# Side-chain requirements for a nanobody against a Helicobacter STAS domain

A largely helical surface that mixes exposed hydrocarbon with charged groups poses a double problem: a binder must shield the nonpolar side chains from water without stranding the charges beside them. The surface here belongs to a STAS domain-containing protein from an unclassified Helicobacter, and the binder is a nanobody. All structures and binding effects below are computed, not measured.

Target sequence: MEISTRLIENKAEILIIGVMNDYTEYLDMKNIIKSKIASDLGLVFYFVNSNSISSYILGYILKLKDIDKRNIDIIVSNAKLYNFLHSIDFDNFFDIKIKEYE

Starting nanobody: QVQLQESGGGLVQAGGSLRLSCAASGYTFIFDRTGWYRQAPGKEREFVAAILYGGTTNYADSVKGRFTISRDNAKNTVYLQMNSLKPEDTAVYYCAALALAGGVNKYWGQGTQVTVSS

The predicted pose of the binder on its target:
């Protein structure tokens, strides 16, 4: 699992490559967001080369939307991950797009 | 074990109102999301409304302005107030909850029938 960030217009894109099944990986992502990204920036979570997202990450994304009132978009690299997010109704609260990663 | 119990369904005339309840038991009572879904005969189950842990709500376009989701944390109960009911609202209404604290867990109630007559 690799995490990187970049600024795209007025949003911070968080690129997450690989499988994220571990509480430690959630903590790493949380620390990057809290320490390195301005709290008023919108966030784009871009999940690449994964078939699932850990419940820790999913819960944190919901909390960012619900409690912290962040503007959040989600991009996934494949239809399987999109269908997973749809199966738990994440598209009821987030705009979710599919974009193959190069 | 976690159980969701719907109540408040029934027969109502068009233009009428019903209030559905979803009571949770057998678990810590803080779900990341609780929502209502409905399924009419011969159709796929569709989203109606949901409320997040911190109170953020969303509604299907077809029910906006007529339906209101709310929560009473003291009773561990989520409500769906349905006003200005139409015959096309006729369906089995299901409560569903999402818990993310120990894995991805989705729970469903048994459903309650809502029938809106003309």
């Amino acid at each position: 699992m690799e995490i990187s960030t970049r600024l795209i217009e007025n949003k911070a894109e968080i690129l997450i490559i690989g499988v994220m099944n571990d509480y430690t990986e959630y903590l790493d992502m949380k620390n990057i967001i809290k320490s390195k990204i301005a709290s008023d920036l919108g966030l784009v979570f871009y999940f690449v080369n994964s078939n699932s997202i850990s419940s820790y990450i999913l819960g944190y994304i919901l909390k960012l939307k619900d409690i912290d009132k962040r503007n959040i978009d989600i991009i996934v690299s494949n239809a399987k991950l999109y269908n997973f997010l749809h199966s738990i109704d994440f598209d009821n609260f987030f705009d979710i797009k599919i974009k193959e990663y190069e | 074990q976690v159980q969701l119990q719907e109540s408040g369904g029934g027969l109502v005339q068009a233009g009428g109102s019903l209030r559905l309840s979803c009571a949770a038991s057998g678990y810590t009572f803080i779900f990341d999301r609780t929502g209502w879904y409905r399924q009419a005969p011969g159709k796929e189950r569709e989203f109606v409304a949901a409320i997040l842990y911190g109170g953020t709500t969303n509604y299907a376009d077809s029910v906006k302005g007529r339906f209101t989701i709310s929560r009473d944390n003291a009773k561990n109960t989520v409500y769906l107030q349905m006003n200005s009911l139409k015959p096309e609202d006729t369906a089995v209404y299901y409560c569903a909850a999402l818990a993310l604290a120990g894995g991805v867990n989705k729970y469903w109630g048994q459903g309650t029938q809502v029938t809106v007559s003309s």

Residues are numbered sequentially along each chain, without an antibody scheme. Initially, the binder's CDR2 meets the target's Leu62, Asp66 and Phe93, while CDR3 meets Ser55, Leu58, Phe84 and Ile88. The binder's Arg33, Tyr37 and Lys106 converge on the target's loop residue Asp89. Each round mutates the parent sequence, the best design so far, and is judged against it.

## Round 1: L52R

L52R leaves the nanobody a far weaker predicted binder. Leu52, in CDR2, rests against the target's Leu62, Asp66 and Phe93. The arginine variant cannot be placed reliably, so its contacts are unknown, but a charge plausibly suits this partly nonpolar patch poorly. The parent sequence stands.

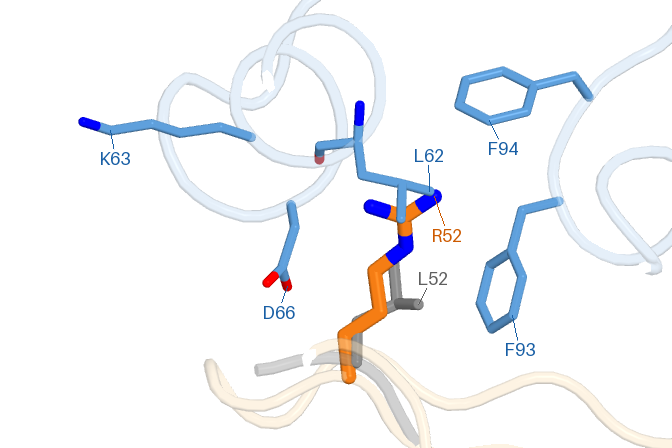
L52R overlaid on the earlier pose near target Leu62, Asp66 and Phe93, with the old side chain gray, the new one orange and target residues blue. Throughout, dashed lines are the polar contacts of just the one model drawn; the text follows the consensus of the predictions, so the two can differ.

## Round 2: Y53T and L100I

Y53T with L100I appears to impair predicted binding, and both are discarded. CDR2 position 53 only grazes the target either way. In CDR3, Ile100 extends leucine's contacts to the target's Gly59 and Leu62 but loses the backbone hydrogen bond to Ser55. That bond may outweigh the extra contact, although neither mutation is isolated.

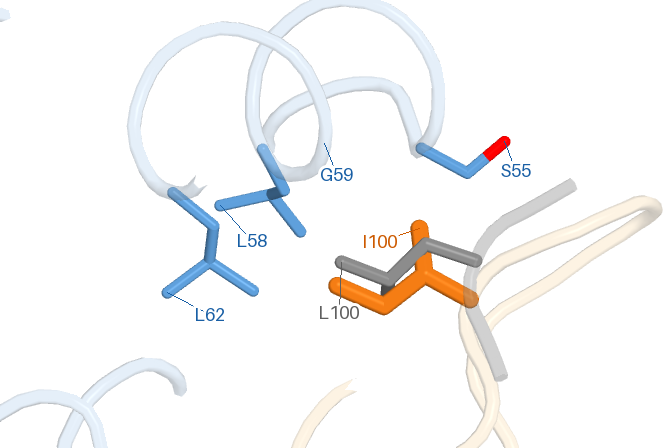
L100I beside target Ser55, Leu58, Gly59 and Leu62.

## Round 3: F29G and I30R

Under F29G and I30R, the interface is expected to become stronger, and the pair enters the parent sequence. Neither CDR1 position touches the target steadily before or after, so contacts do not explain the gain.

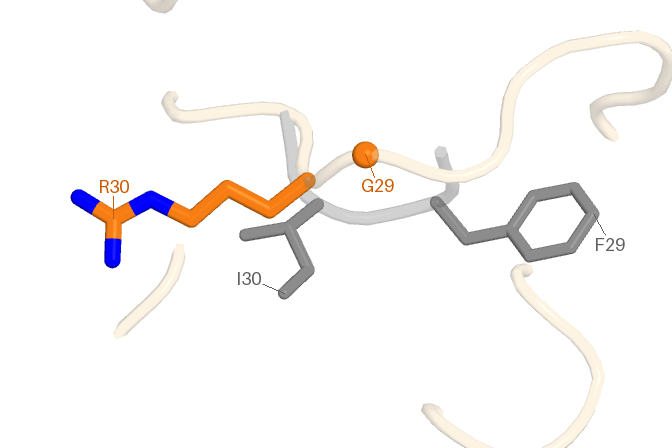
F29G and I30R, with the old binder overlaid on the new pose and no target residue close enough to draw.

## Round 4: L52F

Per the model, binding after L52F moves neither appreciably up nor down. Phenylalanine keeps leucine's contacts with the target's Leu62, Asp66 and Phe93, suggesting room for a larger hydrophobic group but no reward for it. Leucine stays.

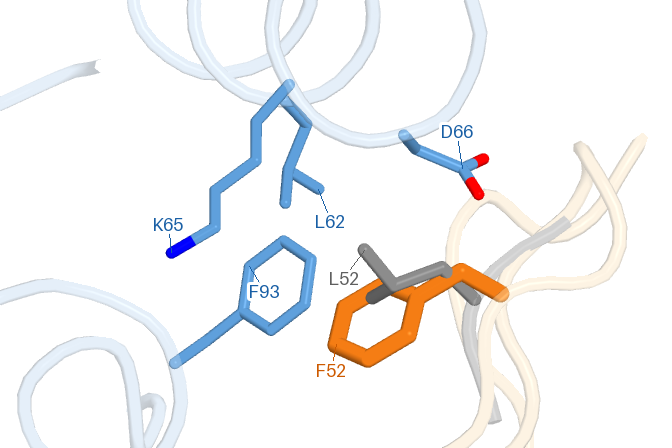
L52F beside target Leu62, Asp66 and Phe93.

## Round 5: L52A

Relative to the parent sequence, L52A weakens the predicted association and is dropped. Alanine still touches the target's Asp66 and Phe93 but no longer reaches Leu62. Covering that leucine seems to be part of this position's job.

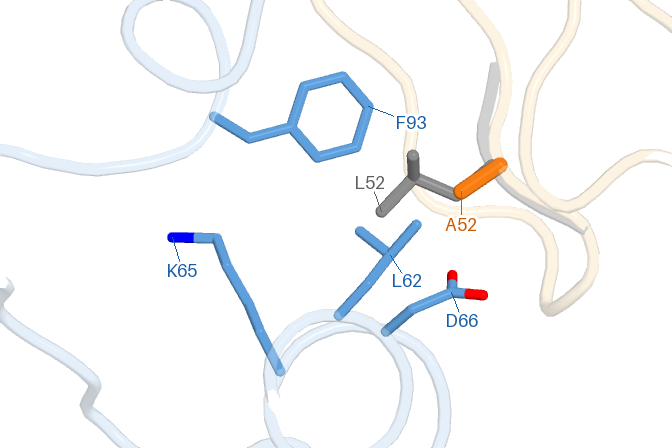
L52A beside target Leu62, Asp66 and Phe93.

## Round 6: G55V and L100T

G55V with L100T greatly weakens modelled binding, and neither is kept. In CDR2, valine loses the backbone hydrogen bond that the binder's Gly55 makes to target Asp66. Thr100 keeps its backbone bond to target Ser55 but gives up leucine's packing against Ser55 and Leu58. Either loss could be responsible.

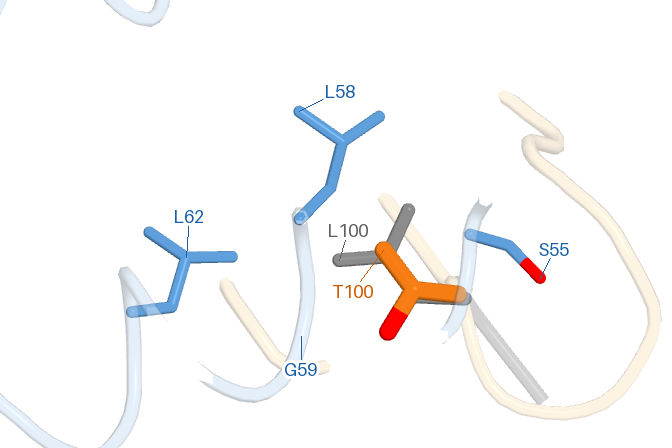
L100T beside target Ser55, Leu58, Gly59 and Leu62.

## Round 7: N105R

N105R leaves the nanobody about as good a predicted binder and is not adopted. Neither side chain at this CDR3 position contacts the target steadily, so the added charge has no evident partner.

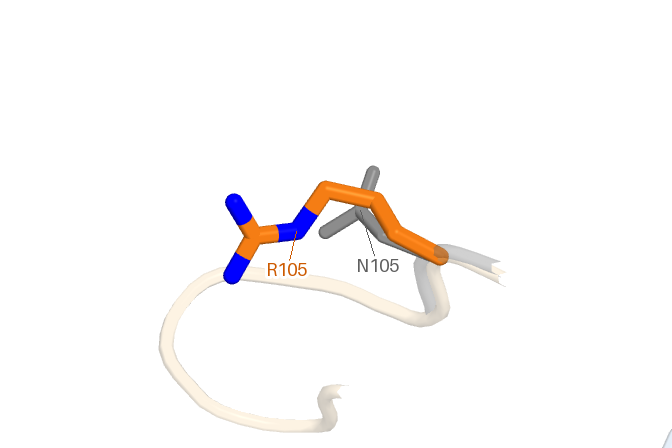
N105R, with no target residue close enough to draw.

## Round 8: R33A

R33A appears to improve modelled binding and is carried forward. Arg33, in CDR1, forms a salt bridge with the target's Asp89 and lies against Phe93, whereas alanine makes no steady contact. Meanwhile the binder's framework Tyr37 gains a hydrogen bond to target Asn92, and Val104 gains contact with target Ile88. Perhaps burying arginine beside a nonpolar patch costs more than its salt bridge repays.

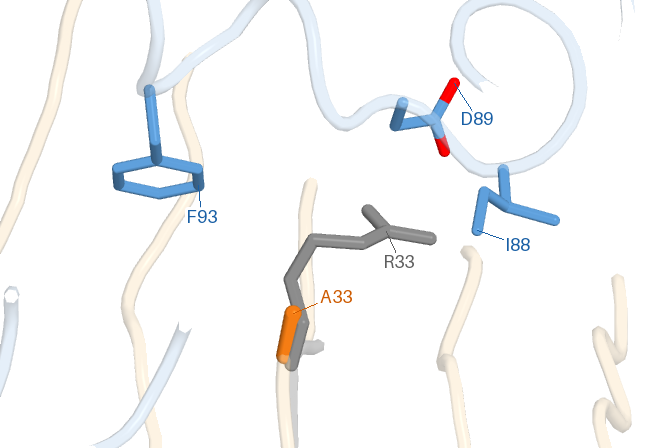
R33A beside target Ile88, Asp89 and Phe93.

## Round 9: Y53N and L98M

Under Y53N and L98M, the predicted interface becomes weaker, so the parent sequence is unchanged. Asn53, like tyrosine, only brushes the target's Asp66. In CDR3, Met98 keeps leucine's contact with target Ile88 and adds Phe90. These contacts do not account for the decline, and either mutation may cause it.

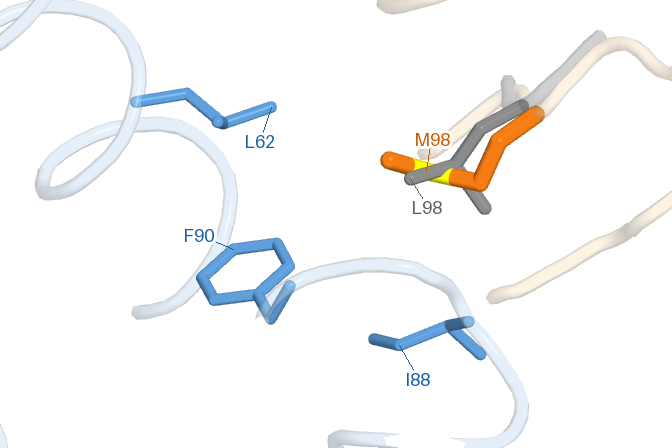
L98M beside target Leu62, Ile88 and Phe90.

## Round 10: R30V and A33M

Per the model, binding after R30V and A33M moves upward, and both join the parent sequence. Position 30 remains away from the target. Met33 reaches the target's Leu62, Asp89, Phe90 and Phe93, where alanine had no steady contact. A flexible, uncharged chain filling this mostly hydrophobic recess is a plausible explanation, although the mutations arrive together.

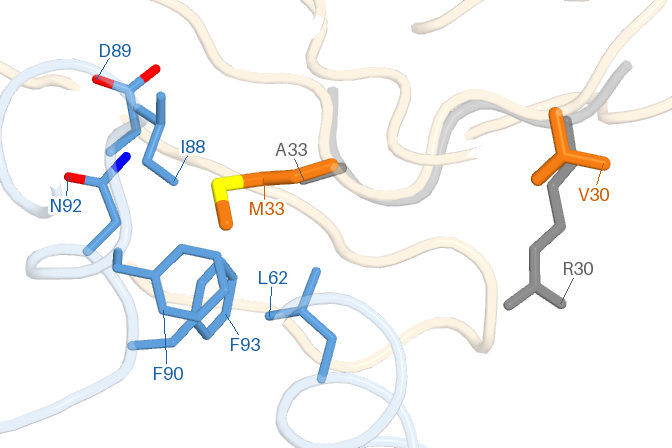
A33M and R30V, with target Leu62, Asp89, Phe90 and Phe93.

## Round 11: V30S

Relative to the parent sequence, V30S scarcely alters the predicted association, and valine stays. Neither residue contacts the target steadily. This indifference suggests that valine itself contributes little, though it does not test the removal of Arg30.

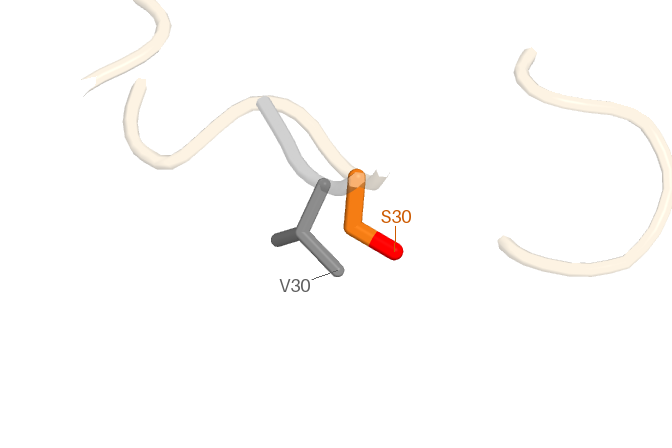
V30S, with no target residue close enough to draw.

## Round 12: T56K and L98F

T56K with L98F sharply weakens predicted binding, and both are discarded. Thr56, in CDR2, hydrogen-bonds to the target's Asp66 through backbone and side chain and touches Phe93. Lysine loses all of this and lies against target Lys65, where like charges probably repel. Phe98 retains contact with target Ile88 and adds Asp89; its share of the decline is unknown.

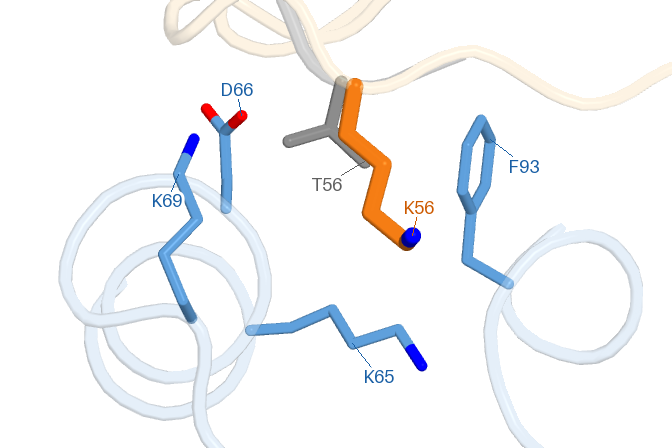
T56K beside target Lys65, Asp66, Lys69 and Phe93.

## Round 13: L52I and G103Q

L52I with G103Q leaves the nanobody a weaker predicted binder, and the pair is dropped. Ile52 has the same target partners as leucine, and CDR3 position 103 only skims target Ser55 either way. However, the backbone hydrogen bond to Ser55 passes from the binder's Leu100 to Gly102, hinting at a less favorable loop arrangement that cannot be assigned to either mutation.

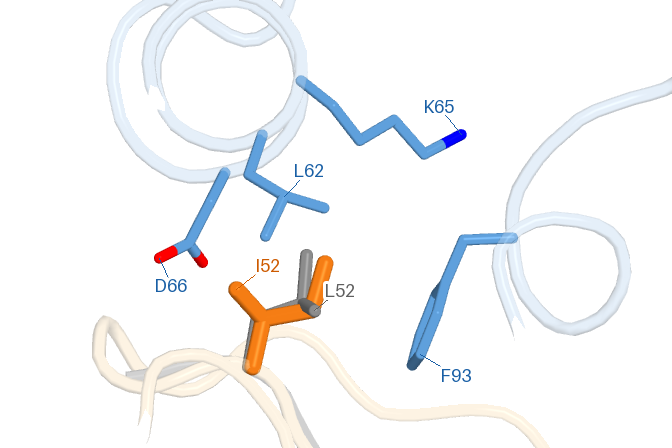
L52I beside target Leu62, Asp66 and Phe93.

## Round 14: M33W

M33W appears to impair modelled binding severely, so methionine stays. Tryptophan still touches the target's Asp89 and gains a hydrogen bond to the Ile88 backbone, but loses Leu62, Phe90 and Phe93. The binder's Thr56 also leaves Phe93. The rigid ring is probably too bulky for the recess.

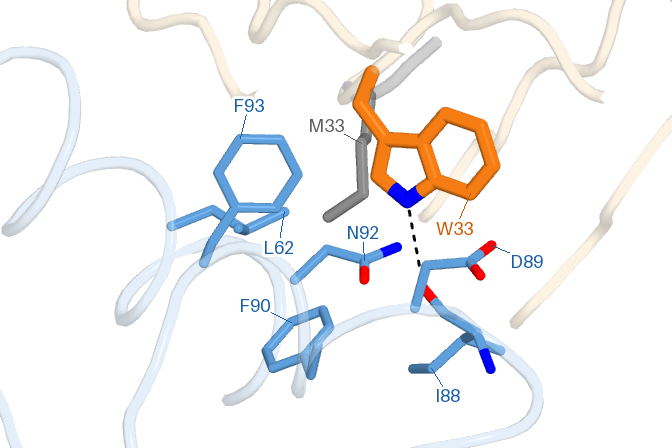
M33W among target Leu62, Ile88, Asp89, Phe90 and Phe93.

## Round 15: L100Q

Under L100Q, the interface is expected to become much weaker, and leucine is retained. Glutamine hydrogen-bonds to the backbone of target Ser55 but loses leucine's own backbone bond and its packing against Ser55 and Leu58. The binder's Val104 also parts from target Phe84. A polar amide seems a poor substitute for hydrocarbon here.

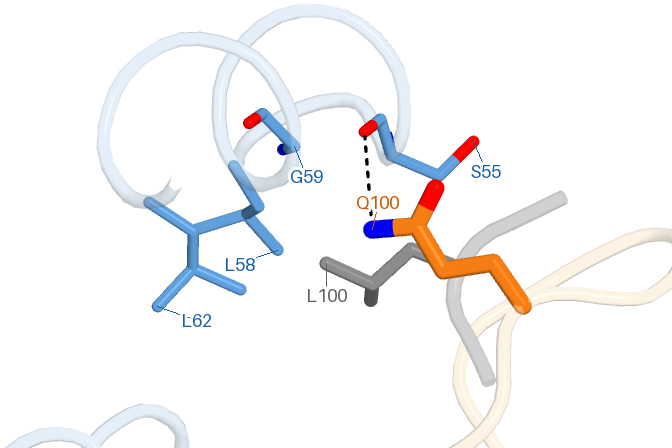
L100Q beside target Ser55, Leu58, Gly59 and Leu62.

## Round 16: L52R and G55S

Per the model, binding after L52R and G55S moves far downward, and neither is kept. Arg52 forms a salt bridge with the target's Asp66 and keeps Phe93 but abandons Leu62, while the binder's new Ser55 makes no steady contact. Its neighbors Gly54 and Thr56 lose their backbone hydrogen bonds to Asp66. Round 1 suggests that arginine alone could suffice for the decline.

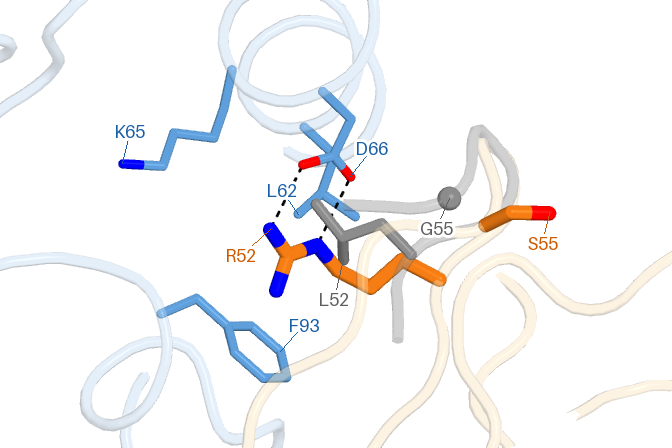
L52R and G55S beside target Leu62, Lys65, Asp66 and Phe93.

## Round 17: L100W

Relative to the parent sequence, L100W greatly weakens the predicted association and is discarded. Tryptophan lies against the target's Leu62 and Phe90, forfeiting Leu58 and the hydrogen bond to Ser55, while the binder's Val104 loses contact with Ser55 and Phe84. Hydrophobicity alone seems insufficient without a matching shape.

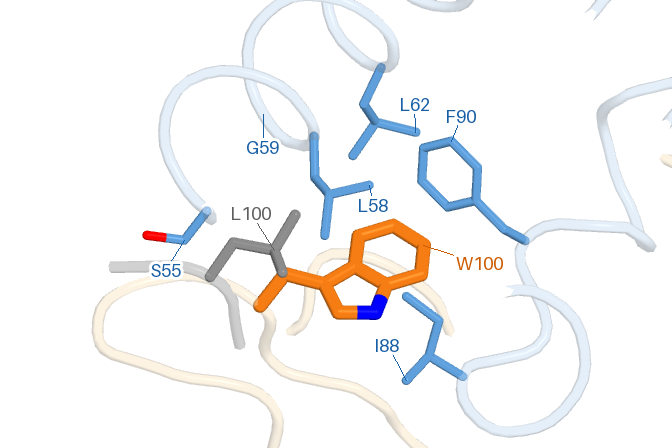
L100W among target Ser55, Leu58, Leu62 and Phe90.

## The design carrying F29G, I30V and R33M

The best design overall comes from round 10. Its interface is modelled with confidence, and it is predicted to bind far better than the starting nanobody.

Final sequence: QVQLQESGGGLVQAGGSLRLSCAASGYTGVFDMTGWYRQAPGKEREFVAAILYGGTTNYADSVKGRFTISRDNAKNTVYLQMNSLKPEDTAVYYCAALALAGGVNKYWGQGTQVTVSS

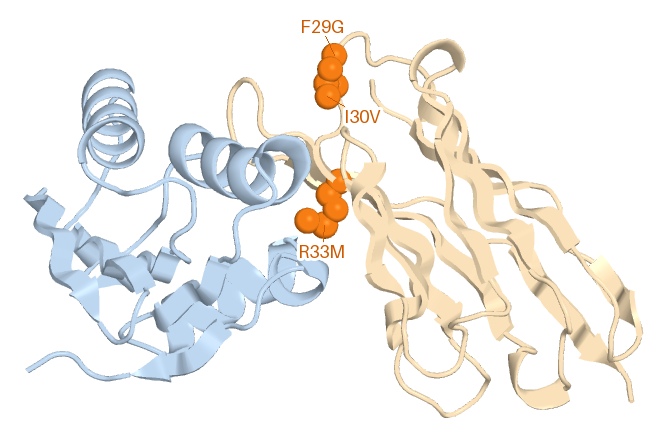
The final complex, with the target pale blue, the binder pale orange and side chains that differ from the start as orange spheres.

## What this target wants from a binder

The predictions favor fitted hydrophobic side chains over the target's Leu62, Phe90 and Phe93: flexible methionine at binder position 33, and leucine or phenylalanine at 52. In CDR3 they favor Leu100, which covers target Leu58 while its backbone bonds to Ser55, with Leu98 and Val104 against Ile88.

Polar contacts surround this core. The binder's Gly54 and small, hydroxyl-bearing Thr56 hold the target's Asp66, while Tyr37, Asn58 and Lys106 engage Ser87, Asp89 and Asn92, although of these only Thr56 is mutated. Binder positions 30 and 105 appear tolerant.

The predictions disfavor arginine at 33 or 52, even with a salt bridge, as well as tryptophan at 33 or 100, alanine at 52 and glutamine at 100. On evidence from paired mutations only, they also argue against lysine at 56 and against replacing the binder's Gly55.